How do you grip a protein surface that is part grease and part charge? Our target is a PD-(D/E)XK nuclease domain-containing protein, and the site is mostly helical, with hydrophobic side chains lying among histidines, glutamates and arginine. A binder has to cover the nonpolar surface without stranding the polar groups beside it.

Here is the target: MSSGSRANLSGKTAEHILACILKHHGFVVKPQYIAGRSIYDCELKIDLFVEGIPAFPKGLAVESKWQDVKGSVDEKLPYLVTNIKSIYPFPAVIVIHGGGTRPGAIRWLKSQVDQDKLIAVLSLEEFVSWVTRKLTLAA

And here is our starting design, a 90-residue minibinder: HATEEEKELAFPEIVPVTLTALTAILRGIDRGTITEDQITDIMNDVMSKIRAIGRKYNLEDDEVEDLLDLMRRLASSLIKELRRHIAANQ

Predicted complex (target, then binder):
């Protein structure tokens, strides 16, 4: 991923690809899904909410975090993880892409993975492989 | 705008091509029947098809190159997965 422009897989393009992959498998994909209130009592909006996956009967949240040039996404990651663990009534996956996320932030995010709420932290290419393996081969 | 409409037509063609290849590769890794060279050849074929689809739907050069970069990263990730599989069986 290049700069914060659309020259490298922009956040919007990445979200579109994720949605297309999930729709190809027959799942219902709800972008910008409003899931209630955050821990700060603000509107909780999920990037992609996915229904119809047998392995995830309550649904699956897919949070696509595109990092532009300045690392502003890194500072929001603890808030996202806290909402996922405290508020989401379903599991979530975080997809980090764009190449700008600090290695320390990625290590911290991966340390937050559990078996219940934040079940994976993946690059875009890892997500494509993960979905295929989880939904096509292991199901 | 025209780019968004083109993407809505192109991605439904790109996605099955990619997923067919990925499924074959992941099965080959799990079964121990695929080599690094074979992964590279399969993913190069996927990239050729993406270029053709990009031309068919008049996608911008930047958008096609972004998709090709994604495929290169996917290929690298699959090769790493194969290497981990081989190491685990030694």
């Amino acid at each position: 991923m290049s700069s914060g422009s659309r020259a490298n897989l922009s956040g919007k393009t990445a979200e579109h690809i994720l949605a297309c992959i999930l729709k190809h498998h027959g799942f219902v994909v709800k972008p910008q899904y409003i899931a209630g209130r955050s821990i700060y009592d603000c509107e909780l909006k999920i990037d992609l909410f996915v229904e119809g996956i047998p392995a995830f009967p309550k649904g699956l949240a897919v949070e696509s975090k595109w990092q532009d040039v300045k690392g502003s996404v890194d500072e929001k990651l603890p808030y996202l993880v806290t909402n996922i663990k405290s508020i989401y009534p379903f599991p979530a996956v975080i997809v980090i892409h764009g190449g700008g996320t600090r290695p320390g932030a990625i290590r911290w995010l991966k340390s937050q993975v559990d078996q219940d709420k934040l079940i994976a932290v993946l690059s875009l290419e890892e997500f494509v492989s993960w979905v295929t393996r989880k939904l096509t081969l292991a199901a | 705008h025209a780019t968004e409409e083109e993407k809505e037509l192109a991605f439904p063609e790109i996605v099955p091509v990619t997923l067919t290849a990925l499924t074959a590769i992941l099965r080959g890794i799990d079964r121990g029947t695929i080599t690094e060279d074979q992964i590279t050849d399969i993913m190069n074929d996927v990239m050729s098809k993406i270029r053709a689809i990009g031309r068919k739907y008049n996608l911008e050069d930047d958008e096609v190159e972004d998709l090709l970069d994604l495929m290169r990263r996917l290929a690298s990730s699959l090769i790493k997965e194969l290497r981990r599989h081989i190491a685990a069986n030694q």

It meets the target through its first and third helices. Every structure and binding outcome here is computed, not measured. Each mutant is made from the running best, at first this design, and compared with it.

## Glu60Asp

With Glu60Asp, the binder is predicted to underperform the running best by far. Glu60, in a binder loop, only grazes the target's Arg6, and the shorter aspartate yields no reliable placement of the binder. So faint a contact doesn't explain this.

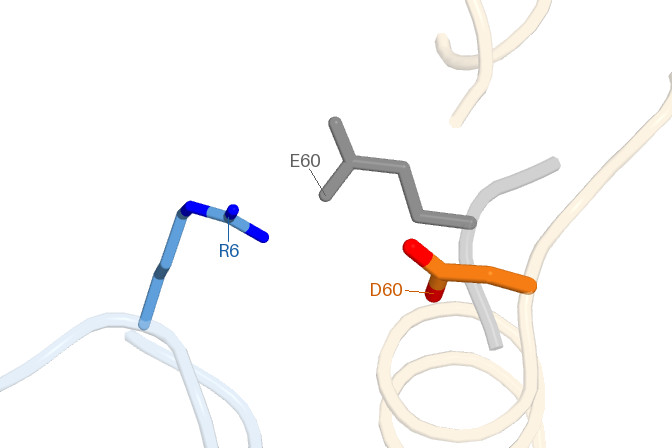
Glu60Asp overlaid on the earlier pose near target Arg6, with the old side chain gray, the new one orange and target residues blue. In every panel, a dashed line is a polar contact in that particular model; a bond that most other predictions lack is treated as absent in the text.

## Pro16Lys

Pro16Lys likely makes a tighter binder in the model. Both residues lie against the target's His24, but elsewhere binder Pro12 now meets target Cys20, and binder Leu67 meets target Leu9. Removing a proline may let the first helix settle better. We carry Lys16 forward.

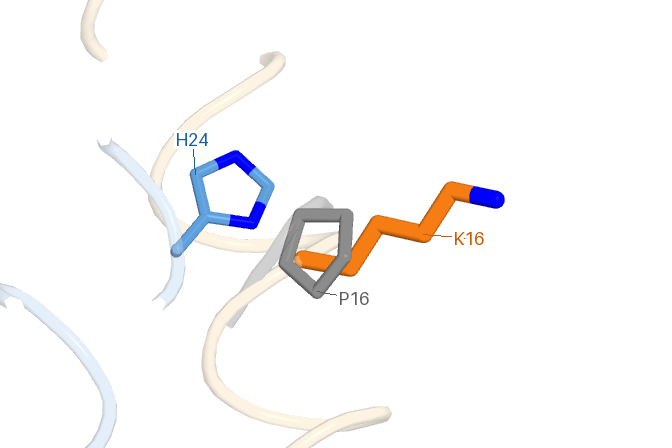
Pro16Lys with target His24.

## Glu81Gln

Predicted affinity after Glu81Gln stands about level with the running best. This third-helix position trades a salt bridge to the target's Arg133 for hydrogen bonds to Ser129 and Arg133. A neutral polar partner apparently suffices, though we keep Glu81.

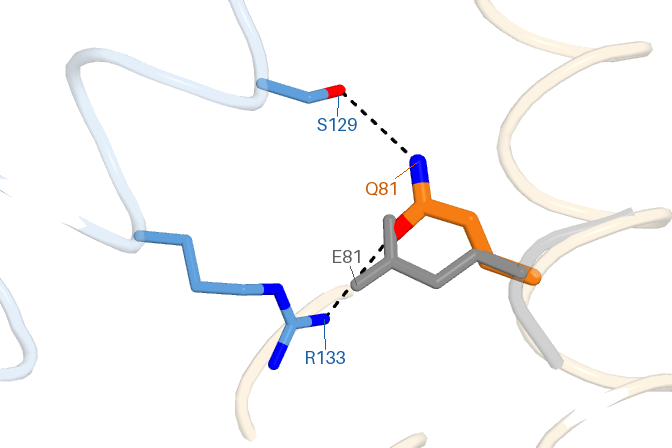
Glu81Gln with target Ser129 and Arg133.

## Arg27Ala

Computationally, the Arg27Ala mutant binds less favorably than the running best. Arg27, on the first helix, just brushes the target's Leu137, and alanine makes no lasting contact. Even that light touch may matter, so arginine stays.

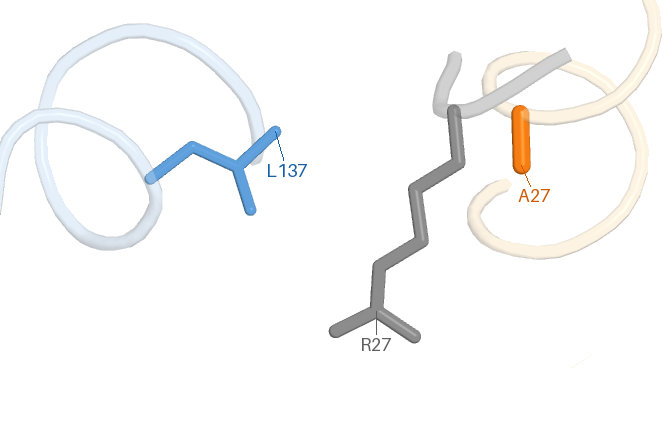
Arg27Ala with target Leu137.

## Leu26Val/Leu67Thr

Leu26Val/Leu67Thr seems to hurt predicted binding badly. Leu26, on the first helix, rests against the target's Thr132, Arg133 and Leu137, while Leu67, on the third, touches its Leu9. With both shortened, no trustworthy complex emerges, and we can't divide the blame.

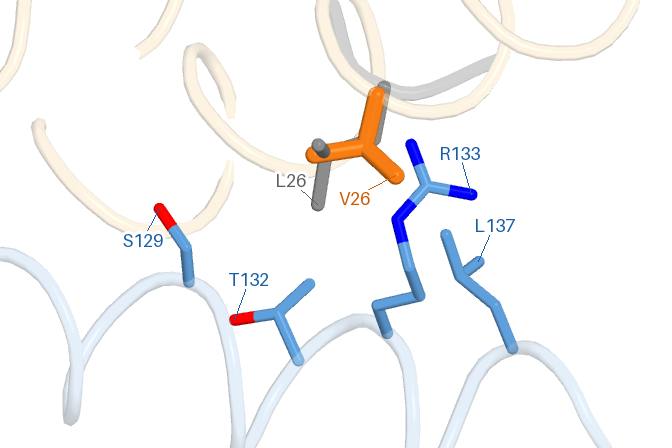
Leu26Val overlaid on the earlier pose, with target Ser129, Thr132, Arg133 and Leu137.

## Ile29Leu

For Ile29Leu, predicted binding is far lower. Ile29, on the first helix, hardly reaches the target's Arg133, yet its isomer leaves the binder's position uncertain. The contacts offer no explanation; perhaps the branching matters to the binder's own fold.

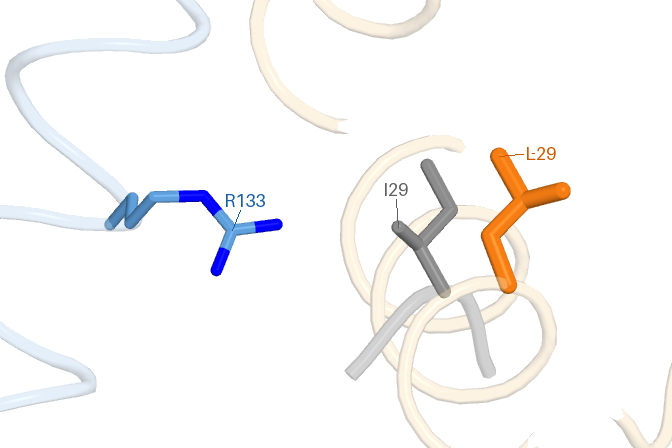
Ile29Leu overlaid on the earlier pose near target Arg133.

## Leu26Gly

The Leu26Gly mutant is expected to fall far short of the running best. Glycine removes the side chain that covers the target's Thr132, Arg133 and Leu137, and no dependable pose results. It probably both empties that patch and loosens the helix.

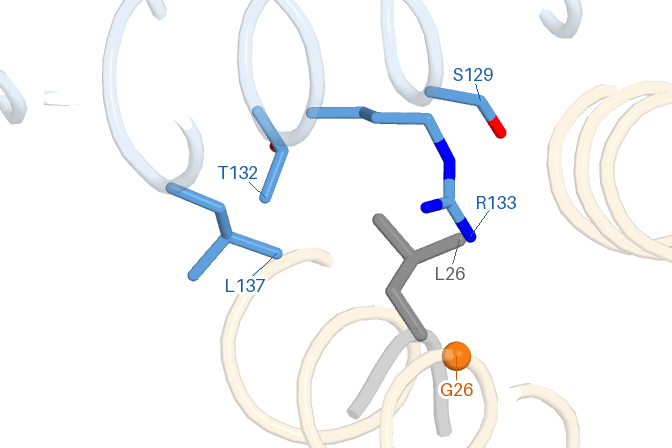
Leu26Gly overlaid on the earlier pose, with target Ser129, Thr132, Arg133 and Leu137.

## Ser77Leu

Ser77Leu likely tightens binding, by prediction. Serine, on the third helix, scarcely reaches the target's Glu125, whereas leucine lies against both Glu125 and Glu126. Glutamates have nonpolar stems behind their charged tips, and leucine plausibly covers those. Leu77 joins the running best.

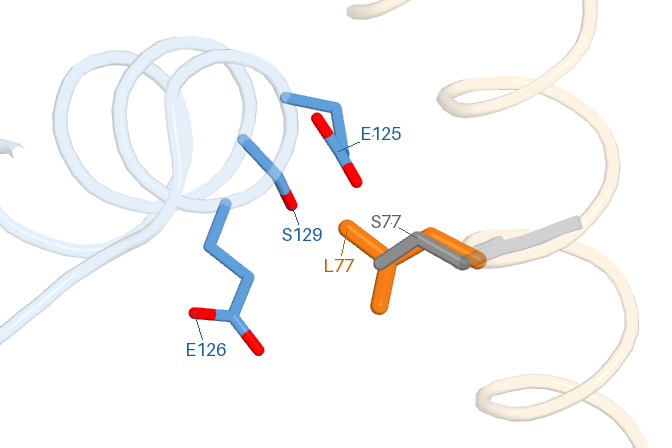
Ser77Leu with target Glu125, Glu126 and Ser129.

## Leu70Phe

After Leu70Phe, modelled affinity stands below that of the running best. Leu70, on the third helix, sits against the target's Leu124 and Glu125, and phenylalanine adds Val128. So more contact need not help; the rigid ring may fit awkwardly.

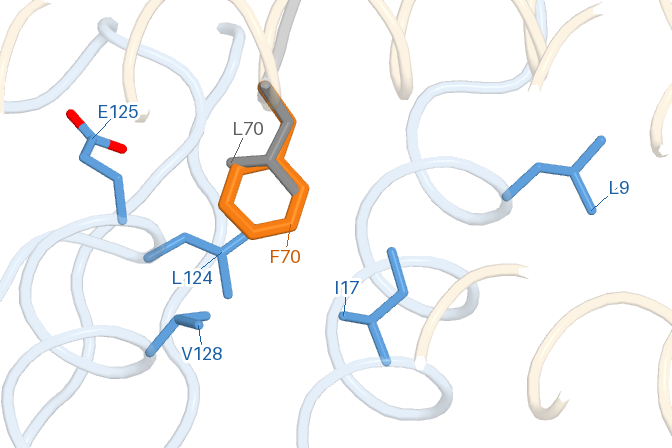
Leu70Phe with target Leu9, Ile17, Leu124, Glu125 and Val128.

## Pro12Val/Asp66Ser

In the computation, Pro12Val/Asp66Ser binds far less favorably. The first helix loses Pro12's contact with the target's Cys20, and the third loses Asp66's contact with its Asn8 and Leu9. Neither replacement engages the target, and either could be responsible.

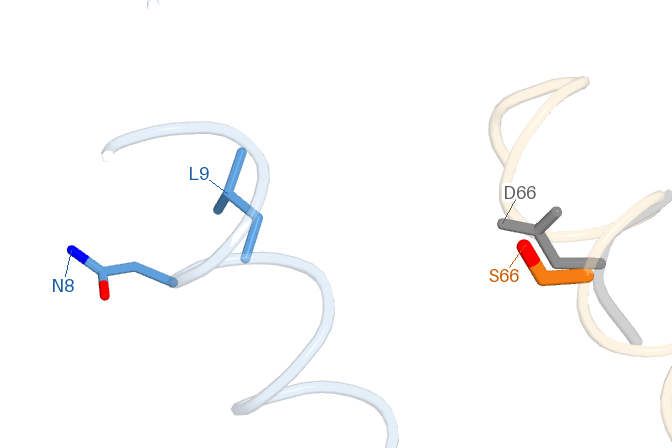
Asp66Ser with target Asn8 and Leu9.

## Glu8Asn

Glu8Asn seems to matter little for predicted binding. Glu8, on the first helix, skims the target's His16, while asparagine holds no consistent contact. The binder does adopt a different pose, which makes this harder to interpret. We keep Glu8.

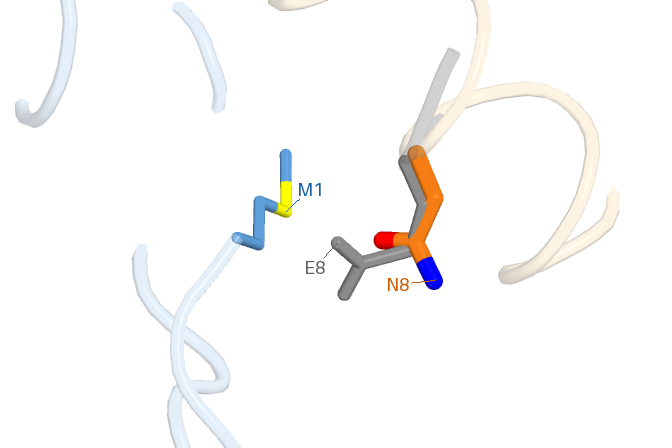
Glu8Asn with target Met1, the old binder overlaid on the new pose.

## Leu26Val

For Leu26Val alone, computed binding is lower. Valine still touches the target's Arg133 and Leu137 but gives up Thr132, and binder Leu74 loses target Glu125. Together with the glycine result, this suggests the position needs leucine's reach.

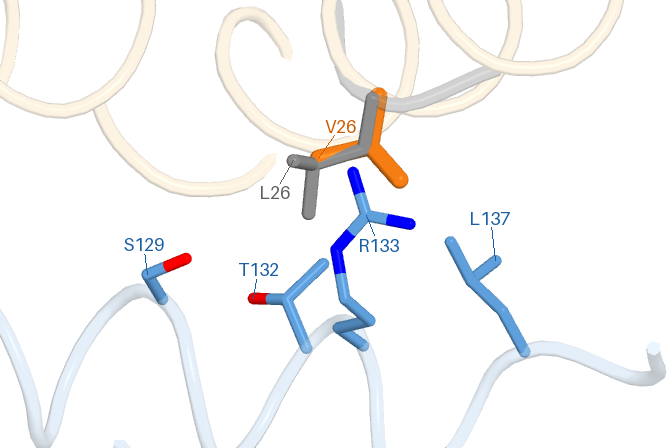
Leu26Val with target Ser129, Thr132, Arg133 and Leu137.

## Leu22Tyr/Glu81Pro

With Leu22Tyr/Glu81Pro, the binder is predicted to trail the running best by a wide margin. First-helix Leu22's contacts with the target's Val128 and Thr132 vanish, as does Glu81's salt bridge to its Arg133, and binder Leu26 loses Thr132. Tyrosine may be too bulky, or proline may disrupt the third helix; we can't separate them.

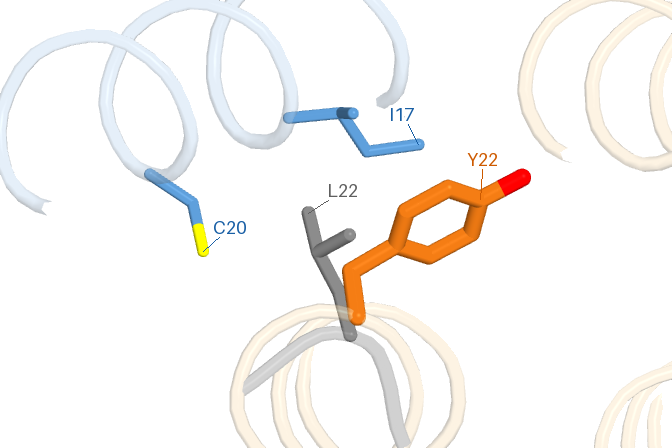
Leu22Tyr with target Ile17 and Cys20, the old binder overlaid on the new pose.

## Asp66His

Asp66His likely makes a much looser binder in the model. Aspartate lies against the target's loop at Asn8 and Leu9; histidine keeps no stable contact, and neighboring binder Leu67 also loses Leu9. The ring may be too large here.

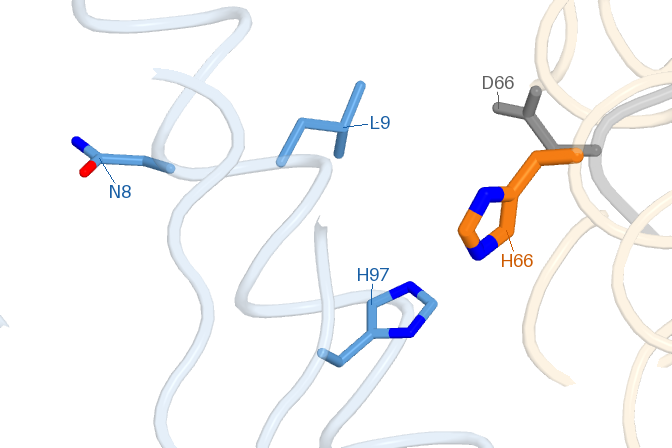
Asp66His with target Asn8, Leu9 and His97.

## Arg27Met

Expected affinity after Arg27Met falls below the running best. Arg27 now rests against the target's Leu137, and methionine, like alanine, fails to hold that contact. A long nonpolar chain apparently isn't enough; arginine's extra reach or its charge may count.

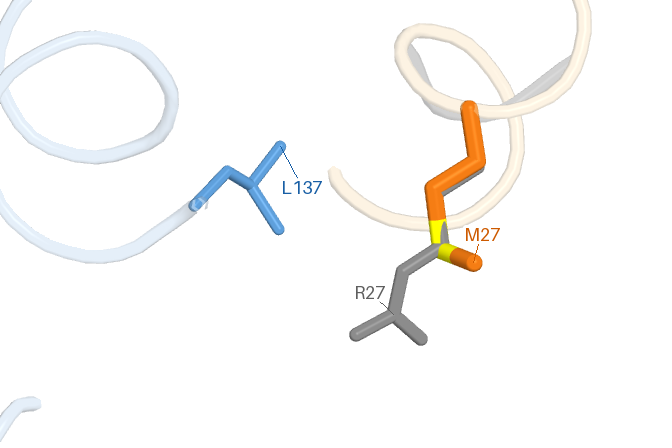
Arg27Met with target Leu137.

## Glu8Asn/Asp66Ala

Computationally, Glu8Asn/Asp66Ala binds more favorably than the running best. Asn8 of the binder grazes the target's His16, as glutamate does, while Ala66 keeps the target's Asn8 and Leu9 and adds Ala7. Since Glu8Asn alone is roughly neutral, alanine is the likelier contributor: small, nonpolar and at home in a helix, it may let the target's loop nestle closer. Both substitutions go forward.

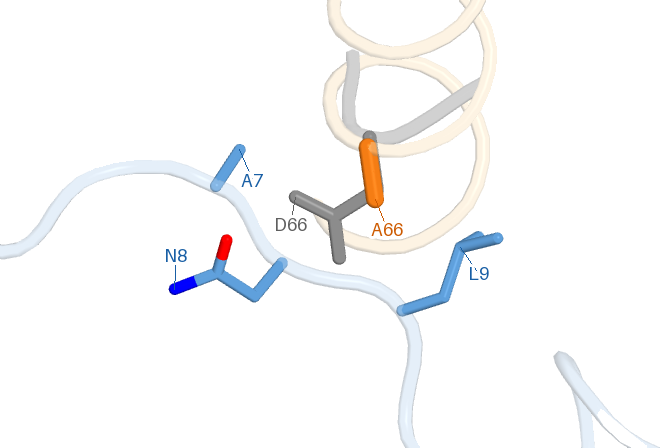
Asp66Ala with target Ala7, Asn8 and Leu9.

## Ala21Gly

Ala21Gly appears to make little difference to modelled binding. Neither residue at this first-helix position engages the target, so removing the methyl group costs no contact. We keep alanine.

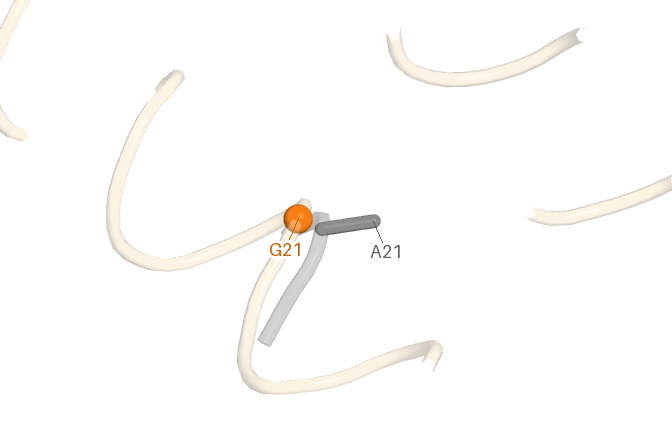
Ala21Gly, with no target residue close enough to draw.

## Glu63Leu

For Glu63Leu, predicted binding is much lower. Glu63, on the third helix, hydrogen-bonds to the target's Thr13, which a leucine side chain cannot do. The pose shifts, bringing Leu63 to target Arg6 and Leu9, and binder Arg84 to target Thr132. These gains apparently don't replace a polar anchor, so Glu63 stays.

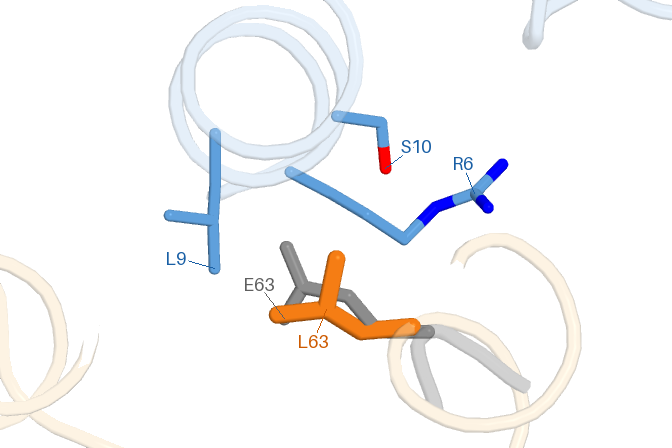
Glu63Leu with target Arg6, Leu9 and Ser10, the old binder overlaid on the new pose.

## What this target wants

The best design overall carries Glu8Asn/Pro16Lys/Asp66Ala/Ser77Leu. It is predicted to bind far better than the start, with a confidently modelled interface.

Here is its sequence: HATEEEKNLAFPEIVKVTLTALTAILRGIDRGTITEDQITDIMNDVMSKIRAIGRKYNLEDDEVEALLDLMRRLASLLIKELRRHIAANQ

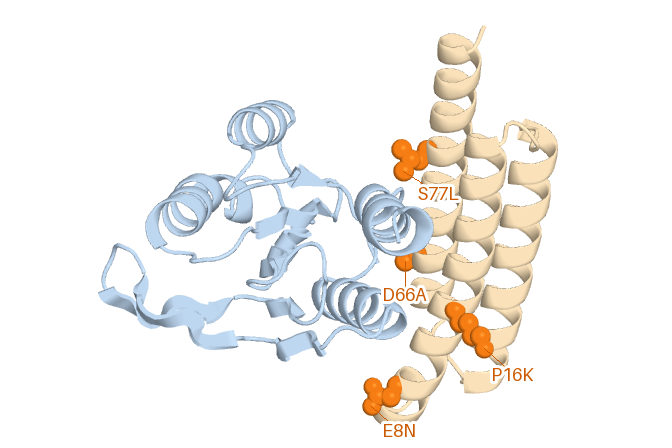
The final complex, with the target pale blue, the binder pale orange and side chains that differ from the start as orange spheres.

The predictions favor a largely hydrophobic center. On the binder's first helix, Phe11, Pro12, Val15 and Leu19 cover the target helix from Thr13 to His25, though none is tested alone, and lysine beats proline at binder position 16. Binder Leu22 and Leu26 span the target's Val128 to Leu137, with Leu26 needing its full length. On the third helix, the predictions favor leucine at 70 and 77, near the target's Glu125, and alanine at 66, against its Ala7 to Leu9 loop.

Around that center, they favor polar partners: binder Glu63 for target Thr13, and glutamate or glutamine at binder position 81 for target Arg133. Untested salt bridges also join binder Glu4, Asp30 and Arg73 to target Lys12, Arg133 and Glu125, respectively.

Finally, the predictions argue against shortening binder Leu26, putting rings at 66 or 70, or making 63 nonpolar. They also favor leaving binder Arg27, Ile29 and Glu60 alone, however little of the target these seem to touch.